A tyrosine in a loop of the target, the CS1 type fimbrial major subunit from Rhodobacterales, lay against the first helix of a 64-residue minibinder. The rest of the site spanned a face of beta strands and the loops beside it. All structures and binding changes described here were computational predictions rather than experimental observations.

Target sequence, possibly one domain of the protein: MRVFMPMLLALLLAAPLQAAELNERYDQMGTLSITLDGETRNLVIPYDTERDRGNAEQKMIMGSFLTINVLGRTVGDDGMPGSPMVQVTLQRRSGDMQLLSVEMFDEEGYAAPLSMGPDGGKGTLTSFEMTEDNQVSATVEGELLRLADYTSEPKVAEGATPQPTTISFSVTLAPLEE

Starting binder: MYDLEEVKEAIEMYLASGIIPPFAKVEDFDLDEELKEKLQKAFDEGDREVVKSILEEVEEMIEQ

Here is the predicted structure of the unmutated complex.
Amino acid sequence: MRVFMPMLLALLLAAPLQAAELNERYDQMGTLSITLDGETRNLVIPYDTERDRGNAEQKMIMGSFLTINVLGRTVGDDGMPGSPMVQVTLQRRSGDMQLLSVEMFDEEGYAAPLSMGPDGGKGTLTSFEMTEDNQVSATVEGELLRLADYTSEPKVAEGATPQPTTISFSVTLAPLEE
Amino acid sequence: MYDLEEVKEAIEMYLASGIIPPFAKVEDFDLDEELKEKLQKAFDEGDREVVKSILEEVEEMIEQ
């Protein structure tokens, strides 16, 4: 009769899950960090080299209003930029640069973003620096509020409460187009 | 070129924020030229009702 050793099931050692690297189609223009209710996400600001389109830009609106728009993206398991994502819009009209809006789009869909803006939470641009080489660094502090029903009339979602939020980003922008 | 799902996403982001995403240019959309011109004009004028109408057309195209 054979001596039977205890059957020890060999456990497959799971390799630690690594954050997916950004697909080679994309270059990184910058980074965006968001702390929401004390939890921090580090997002990327990609440049799509196949389409020659950045997820950040600067524009002169009506010849006078310098507008900066950035979009921080989550990198999916396939290396593709996706959700959740954070959009920050800054504008200078006649004085210092001001925060115009923030949207965070997540699994609730585009009809229900977390928002800073006229219909959402309050936010303030607490630091802003821009070099002659179009390098921008900024920090936003405030609160996000969940919105609902943006296709009819944007409103605060039922039961939503303000969520403390800090955002910082650093990005290199293409020069202004004439 | 943006396929119809990507076009839908860009339009939904506009409707949510009032801001056309920086990565989204109408010239790159997989739509016929008449519809692209209509959409670009609606964006330029801030005509949300026309943009919503175009979203419905795009959603119908996706379902086909």
């Amino acid at each position: 009769m054979r001596v039977f050793m205890p059957m020890l099931l060999a456990l497959l050692l799971a390799a630690p899950l690594q954050a997916a690297e950004l697909n080679e189609r994309y270059d990184q223009m910058g980074t965006l960090s968001i702390t929401l209710d004390g939890e921090t996400r580090n997002l990327v600001i990609p440049y799509d080299t196949e389409r020659d389109r950045g997820n950040a830009e600067q524009k002169m609106i009506m010849g006078s209003f310098l507008t900066i728009n950035v979009l921080g993206r989550t990198v999916g398991d396939d290396g593709m930029p996706g959700s959740p994502m954070v959009q920050v819009t800054l504008q200078r009209r006649s004085g210092d640069m001001q925060l115009l809006s923030v949207e965070m789009f997540d699994e609730e869909g585009y009809a229900a973003p977390l928002s800073m803006g006229p219909d959402g939470g309050k936010g303030t641009l607490t630091s802003f620096e821009m070099t002659e080489d179009n390098q921008v660094s900024a920090t936003v502090e405030g609160e996000l509020l969940r919105l609902a029903d943006y296709t009819s009339e944007p409103k605060v979602a039922e039961g939503a409460t303000p969520q403390p939020t800090t955002i910082s980003f650093s990005v290199t922008l293409a020069p202004l187009e004439e | 070129m943006y396929d119809l799902e990507e076009v839908k996403e860009a339009i939904e982001m506009y409707l949510a924020s009032g801001i056309i995403p920086p990565f989204a240019k109408v010239e790159d959309f997989d739509l016929d030229e008449e519809l692209k011109e209509k959409l670009q004009k609606a964006f330029d004028e801030g005509d949300r009702e026309v943009v919503k109408s175009i979203l419905e057309e795009v959603e119908e195209m996706i379902e086909q």

That tyrosine, Tyr110, met Glu9, Glu12 and Met13 of the binder. The binder loop after the first helix crossed the target's strands, while binder Glu6 formed a salt bridge with target Arg51, and Glu27 and Asp28 did so with target Arg53. Each candidate made one change to the template, the best binder design up to that point, and was compared with it.

Ile19 to Val, in the binder loop, ranked better and became the template. Isoleucine had rested on target Thr89, whereas valine lightly brushed Asn69, Gln87, Thr89 and Ser101. The shorter side chain may have sat more easily on this polar stretch of sheet, though such faint contacts explained little.

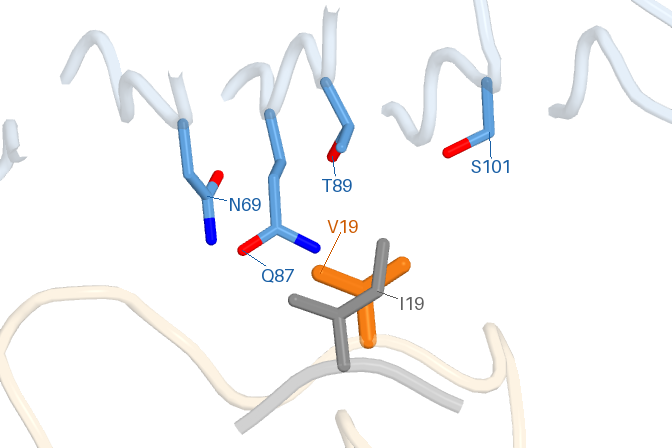
Ile19 to Val near target Asn69, Gln87, Thr89 and Ser101, with the old side chain gray, the new one orange and target residues blue. In every panel, a dashed line is a polar contact in that particular model; the description keeps to bonds found in a majority of the models.

Glu9 to Tyr, in the first helix, ranked far worse and was dropped. Glutamate had lain against target Tyr110 and hydrogen-bonded to it. With tyrosine, the complex could not be modelled reliably, suggesting that a bulky ring was no substitute for the carboxylate.

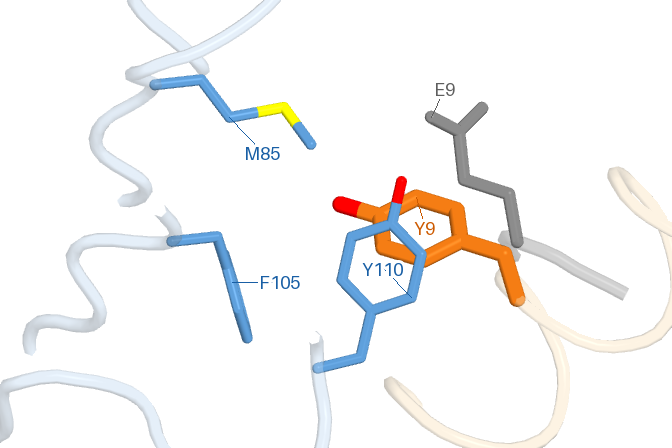
Glu9 to Tyr near target Met85, Phe105 and Tyr110.

Lys25 to Glu left predicted binding about the same, so the template kept lysine. Both side chains lay against target Arg53, but the loop's salt bridge to target Glu57 gave way to a pair of nearby negative charges. That bridge apparently mattered little, or the positive Arg53 offset its loss.

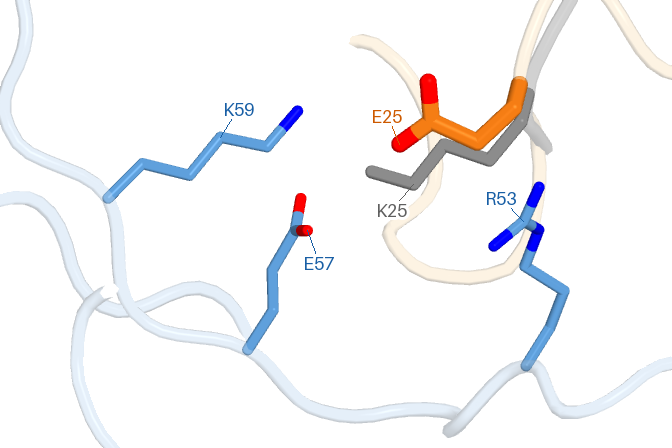
Lys25 to Glu near target Arg53, Glu57 and Lys59.

Pro22 to Leu gave a much poorer predicted binder and was discarded. The loop proline had nestled against target Asn55, Ala56, Glu57, Asn69 and Leu71, while the leucine variant found no dependable placement. Proline's compact ring probably both fitted this surface and held the loop in shape.

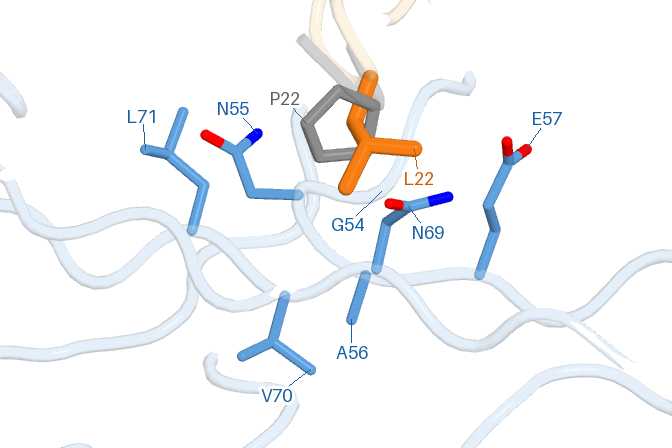
Pro22 to Leu near target Asn55, Ala56, Glu57, Asn69 and Leu71.

Met13 to Tyr was predicted to impair binding severely and was not kept. From the first helix, methionine had reached a hydrophobic patch formed by target Leu71, Met85, Phe105 and Tyr110. The variant's binding mode was uncertain, perhaps because a rigid ring with a polar tip could not fit where the flexible chain had.

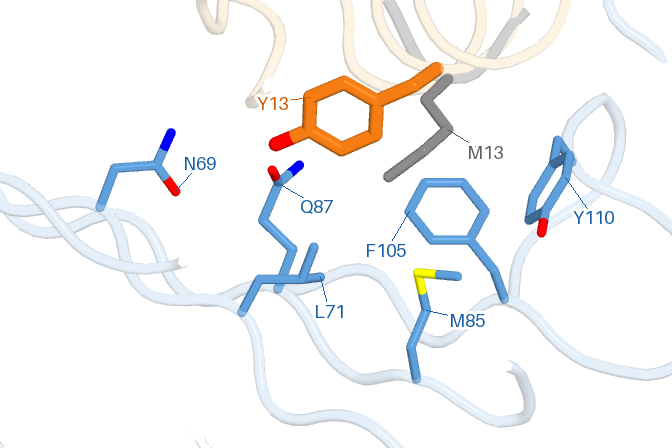
Met13 to Tyr, with the variant laid onto the template's pose, near target Leu71, Met85, Phe105 and Tyr110.

Glu9 to Leu ranked far worse, and glutamate stayed. Leucine still touched target Tyr110 but could not hydrogen-bond to it. Together with the tyrosine candidate, this suggested that the position needed glutamate's polar interaction as well as surface contact.

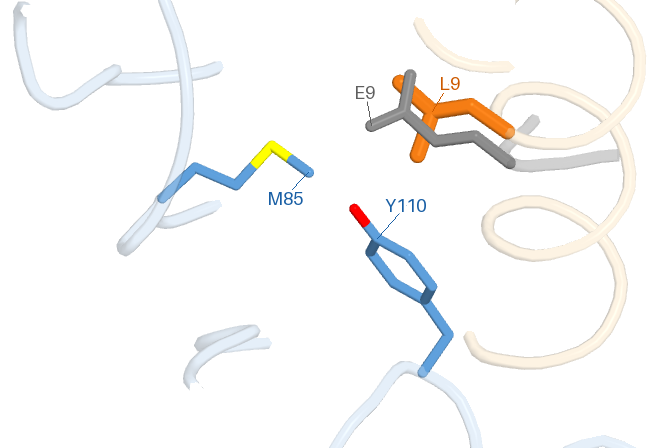
Glu9 to Leu near target Met85 and Tyr110.

Pro21 to Leu was predicted to weaken binding greatly and was set aside. This loop proline had only grazed target Asn69 and Gln87, yet the leucine variant had no reliable docked position. Proline restricts the backbone, so its likely role was to arrange the neighbouring residues that gripped the target.

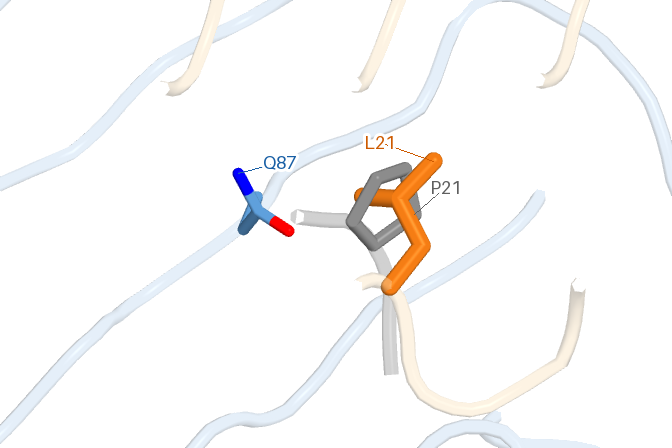
Pro21 to Leu near target Gln87.

Leu15 to Tyr, in the first helix, ranked far worse and was rejected. Leucine had leaned on target Tyr150, whereas tyrosine met Thr151 instead. Binder Ser17 also lost contact with target Glu103, and binder Pro22 with target Leu71, hinting that the larger side chain had nudged the binder out of position.

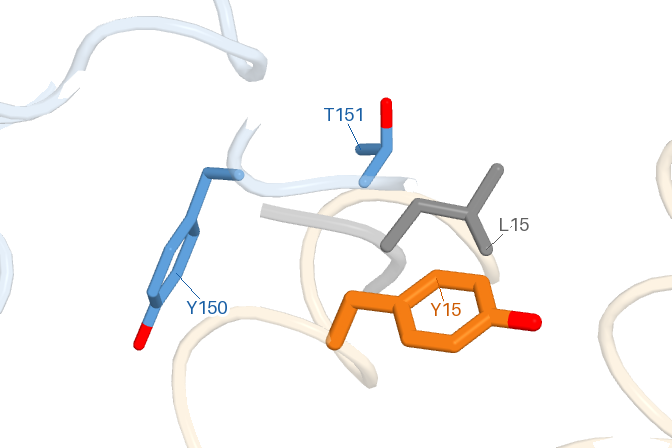
Leu15 to Tyr near target Tyr150 and Thr151.

With Glu12 to Gln, predicted binding was stronger, and this candidate became the template. Glutamate had lain against target Tyr110 from the first helix. Glutamine kept that contact and also reached target Tyr150, touching it and forming a hydrogen bond. Lys52, in the binder's third helix, newly contacted target Thr151 and hydrogen-bonded to its backbone. A neutral side chain may have been easier to accommodate between the aromatic rings.

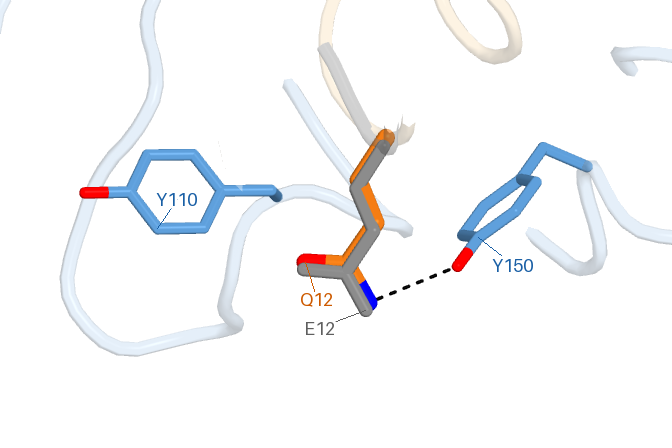
Glu12 to Gln near target Tyr110 and Tyr150.

Pro21 to Ser ranked far worse, leaving the template as it was. Serine lost proline's light touch on target Asn69 and Gln87, and the first helix rearranged its contacts. Binder Gln12 and Leu15 left target Tyr150, Leu15 met Thr151, and binder Ala16 gained contact with Phe105 and a backbone hydrogen bond to Tyr150. Since a small polar residue and a larger hydrophobic one both fared badly, proline's backbone constraint was the likeliest requirement.

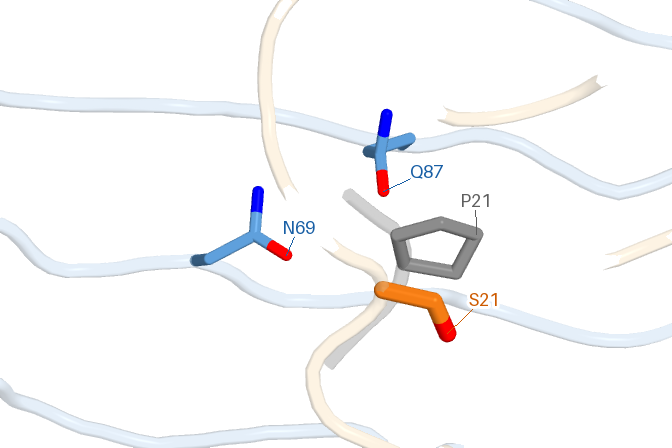
Pro21 to Ser near target Asn69 and Gln87.

Gln12 to Leu ranked about level with the template and was not adopted. Leucine touched both target Tyr110 and Tyr150 without the hydrogen bond, and binder Val19 settled against target Gln87. The bond therefore seemed dispensable. Glutamine's advantage over glutamate more plausibly came from losing the charge or reaching both rings, features that leucine shared.

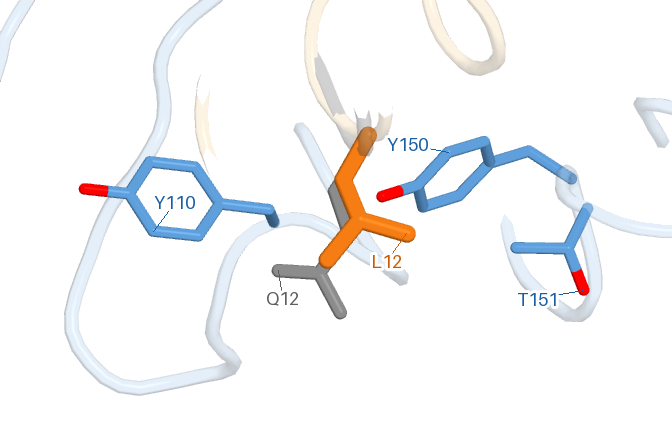
Gln12 to Leu near target Tyr110, Tyr150 and Thr151.

Glu27 to Phe, in the binder loop, made predicted binding far weaker and was abandoned. The change removed a salt bridge to target Arg53, and no trustworthy arrangement of the complex emerged. An aromatic ring can stack on arginine, but here it apparently could not replace the negative charge.

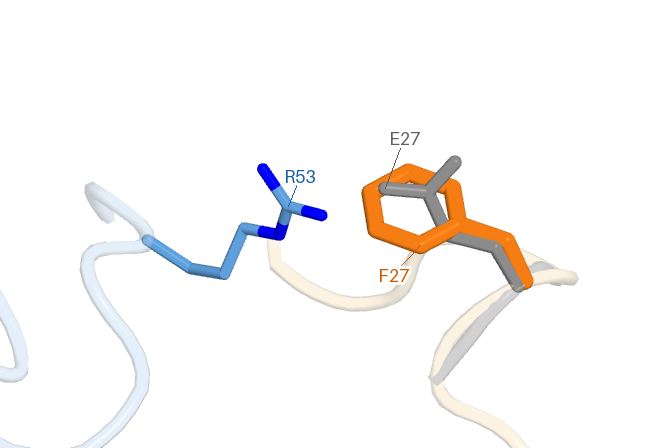
Glu27 to Phe, with the variant laid onto the template's pose, near target Arg53.

Glu27 to Arg ranked worse, so glutamate was retained. A positive charge now sat near target Arg53 in place of the salt bridge, and binder Ala16 gained contact with target Phe105. Both replacements pointed to a preference for an acid, although repulsion could not explain why the neutral phenylalanine had cost more.

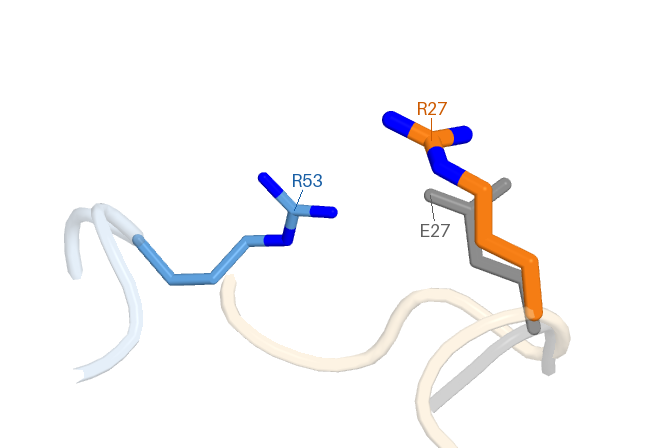
Glu27 to Arg near target Arg53.

Phe23 to Tyr gave a better predicted binder and was carried forward as the template. Either loop residue made a backbone-to-backbone hydrogen bond with target Gly54 and lay against Asn55 and Leu71. The added hydroxyl may have suited the polar surroundings, but the unchanged contacts did not account for the gain.

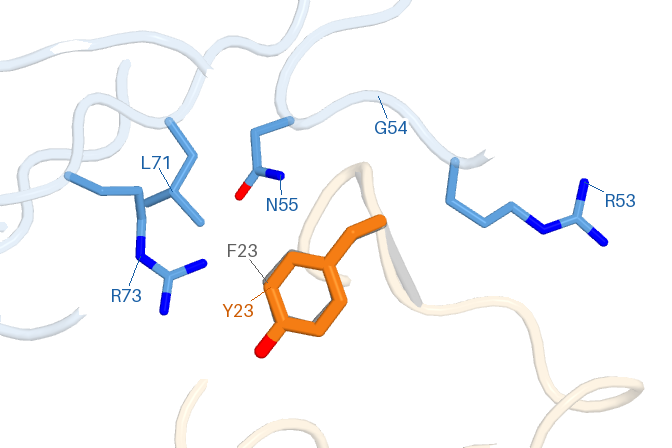
Phe23 to Tyr near target Arg53, Gly54, Asn55, Leu71 and Arg73.

Ser17 to Thr, in the first helix, was predicted to impair binding sharply and was not retained. Serine had rested on target Glu103, and threonine touched Phe105 as well. The added contact did not explain the loss. Threonine's extra methyl may have crowded the site, or its branching may have strained the helix.

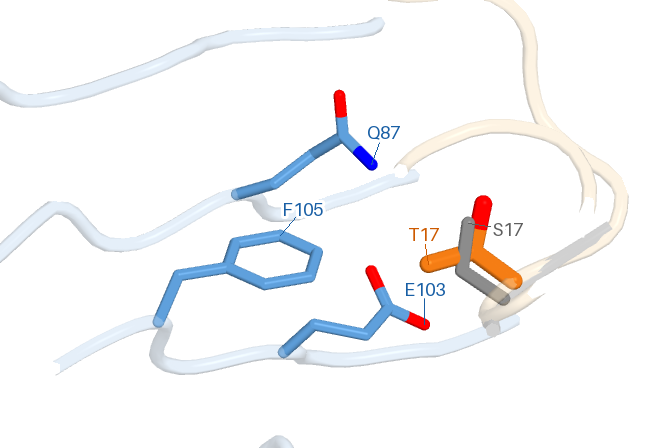
Ser17 to Thr near target Gln87, Glu103 and Phe105.

Val7 to Ile made no appreciable difference to predicted binding, and valine remained. Neither residue at this first-helix position kept any consistent contact with the target, which fitted the neutral result of so conservative a change.

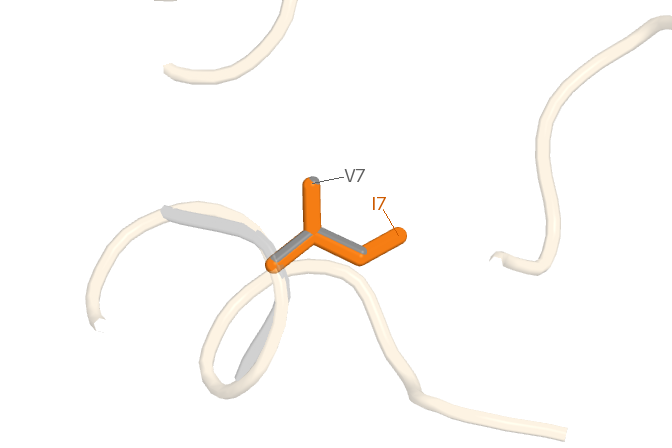
Val7 to Ile, with no target residue close enough to be drawn.

Arg48 to His, in the third helix, ranked about the same and was not taken up. Arginine had formed a salt bridge with target Glu153 and a hydrogen bond to the backbone of Ser152. Histidine made no lasting contact, and binder Lys52 also lost its hydrogen bond to the backbone of target Thr151. These polar links probably contributed little, perhaps because water could satisfy the same groups.

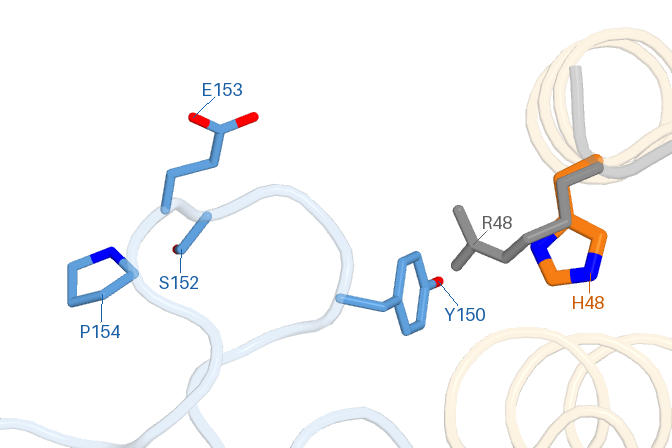
Arg48 to His near target Tyr150, Ser152, Glu153 and Pro154.

The best design overall combined Ile19 to Val, Glu12 to Gln and Phe23 to Tyr. It ranked far better than the starting binder, and its interface was predicted with confidence.

Final binder: MYDLEEVKEAIQMYLASGVIPPYAKVEDFDLDEELKEKLQKAFDEGDREVVKSILEEVEEMIEQ

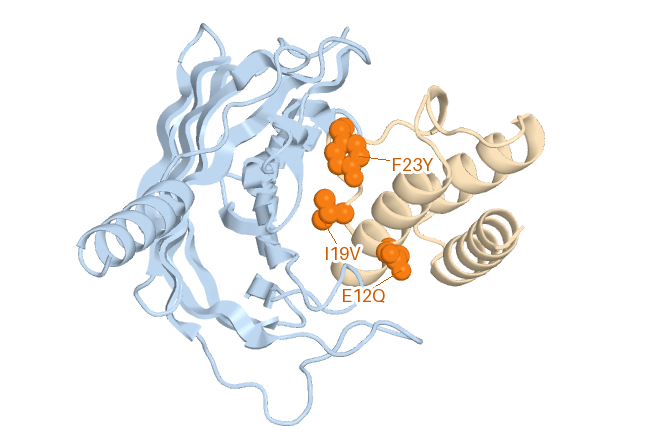
The whole final complex, with the target pale blue, the binder pale orange and the side chains that differ from the start shown as orange spheres.

Against this target, the predictions favored a close-fitting first helix. Its preferred residues were Glu9 to hydrogen-bond with target Tyr110, a neutral Gln or Leu at position 12 touching target Tyr110 and Tyr150, and Leu15 against Tyr150. Flexible Met13 suited the target's hydrophobic patch, and small Ser17 suited the space by target Glu103. In the binder loop, the predictions favored valine over isoleucine at 19, proline at both 21 and 22, tyrosine at 23 with its backbone paired to target Gly54, and an acid at 27 facing target Arg53.

Binder positions 7, 25 and 48 tolerated the changes tried, even where a salt bridge was lost. The predictions argued against tyrosine at 9, 13 or 15, leucine at 9, threonine at 17, replacing either loop proline, and giving up the negative charge at 27.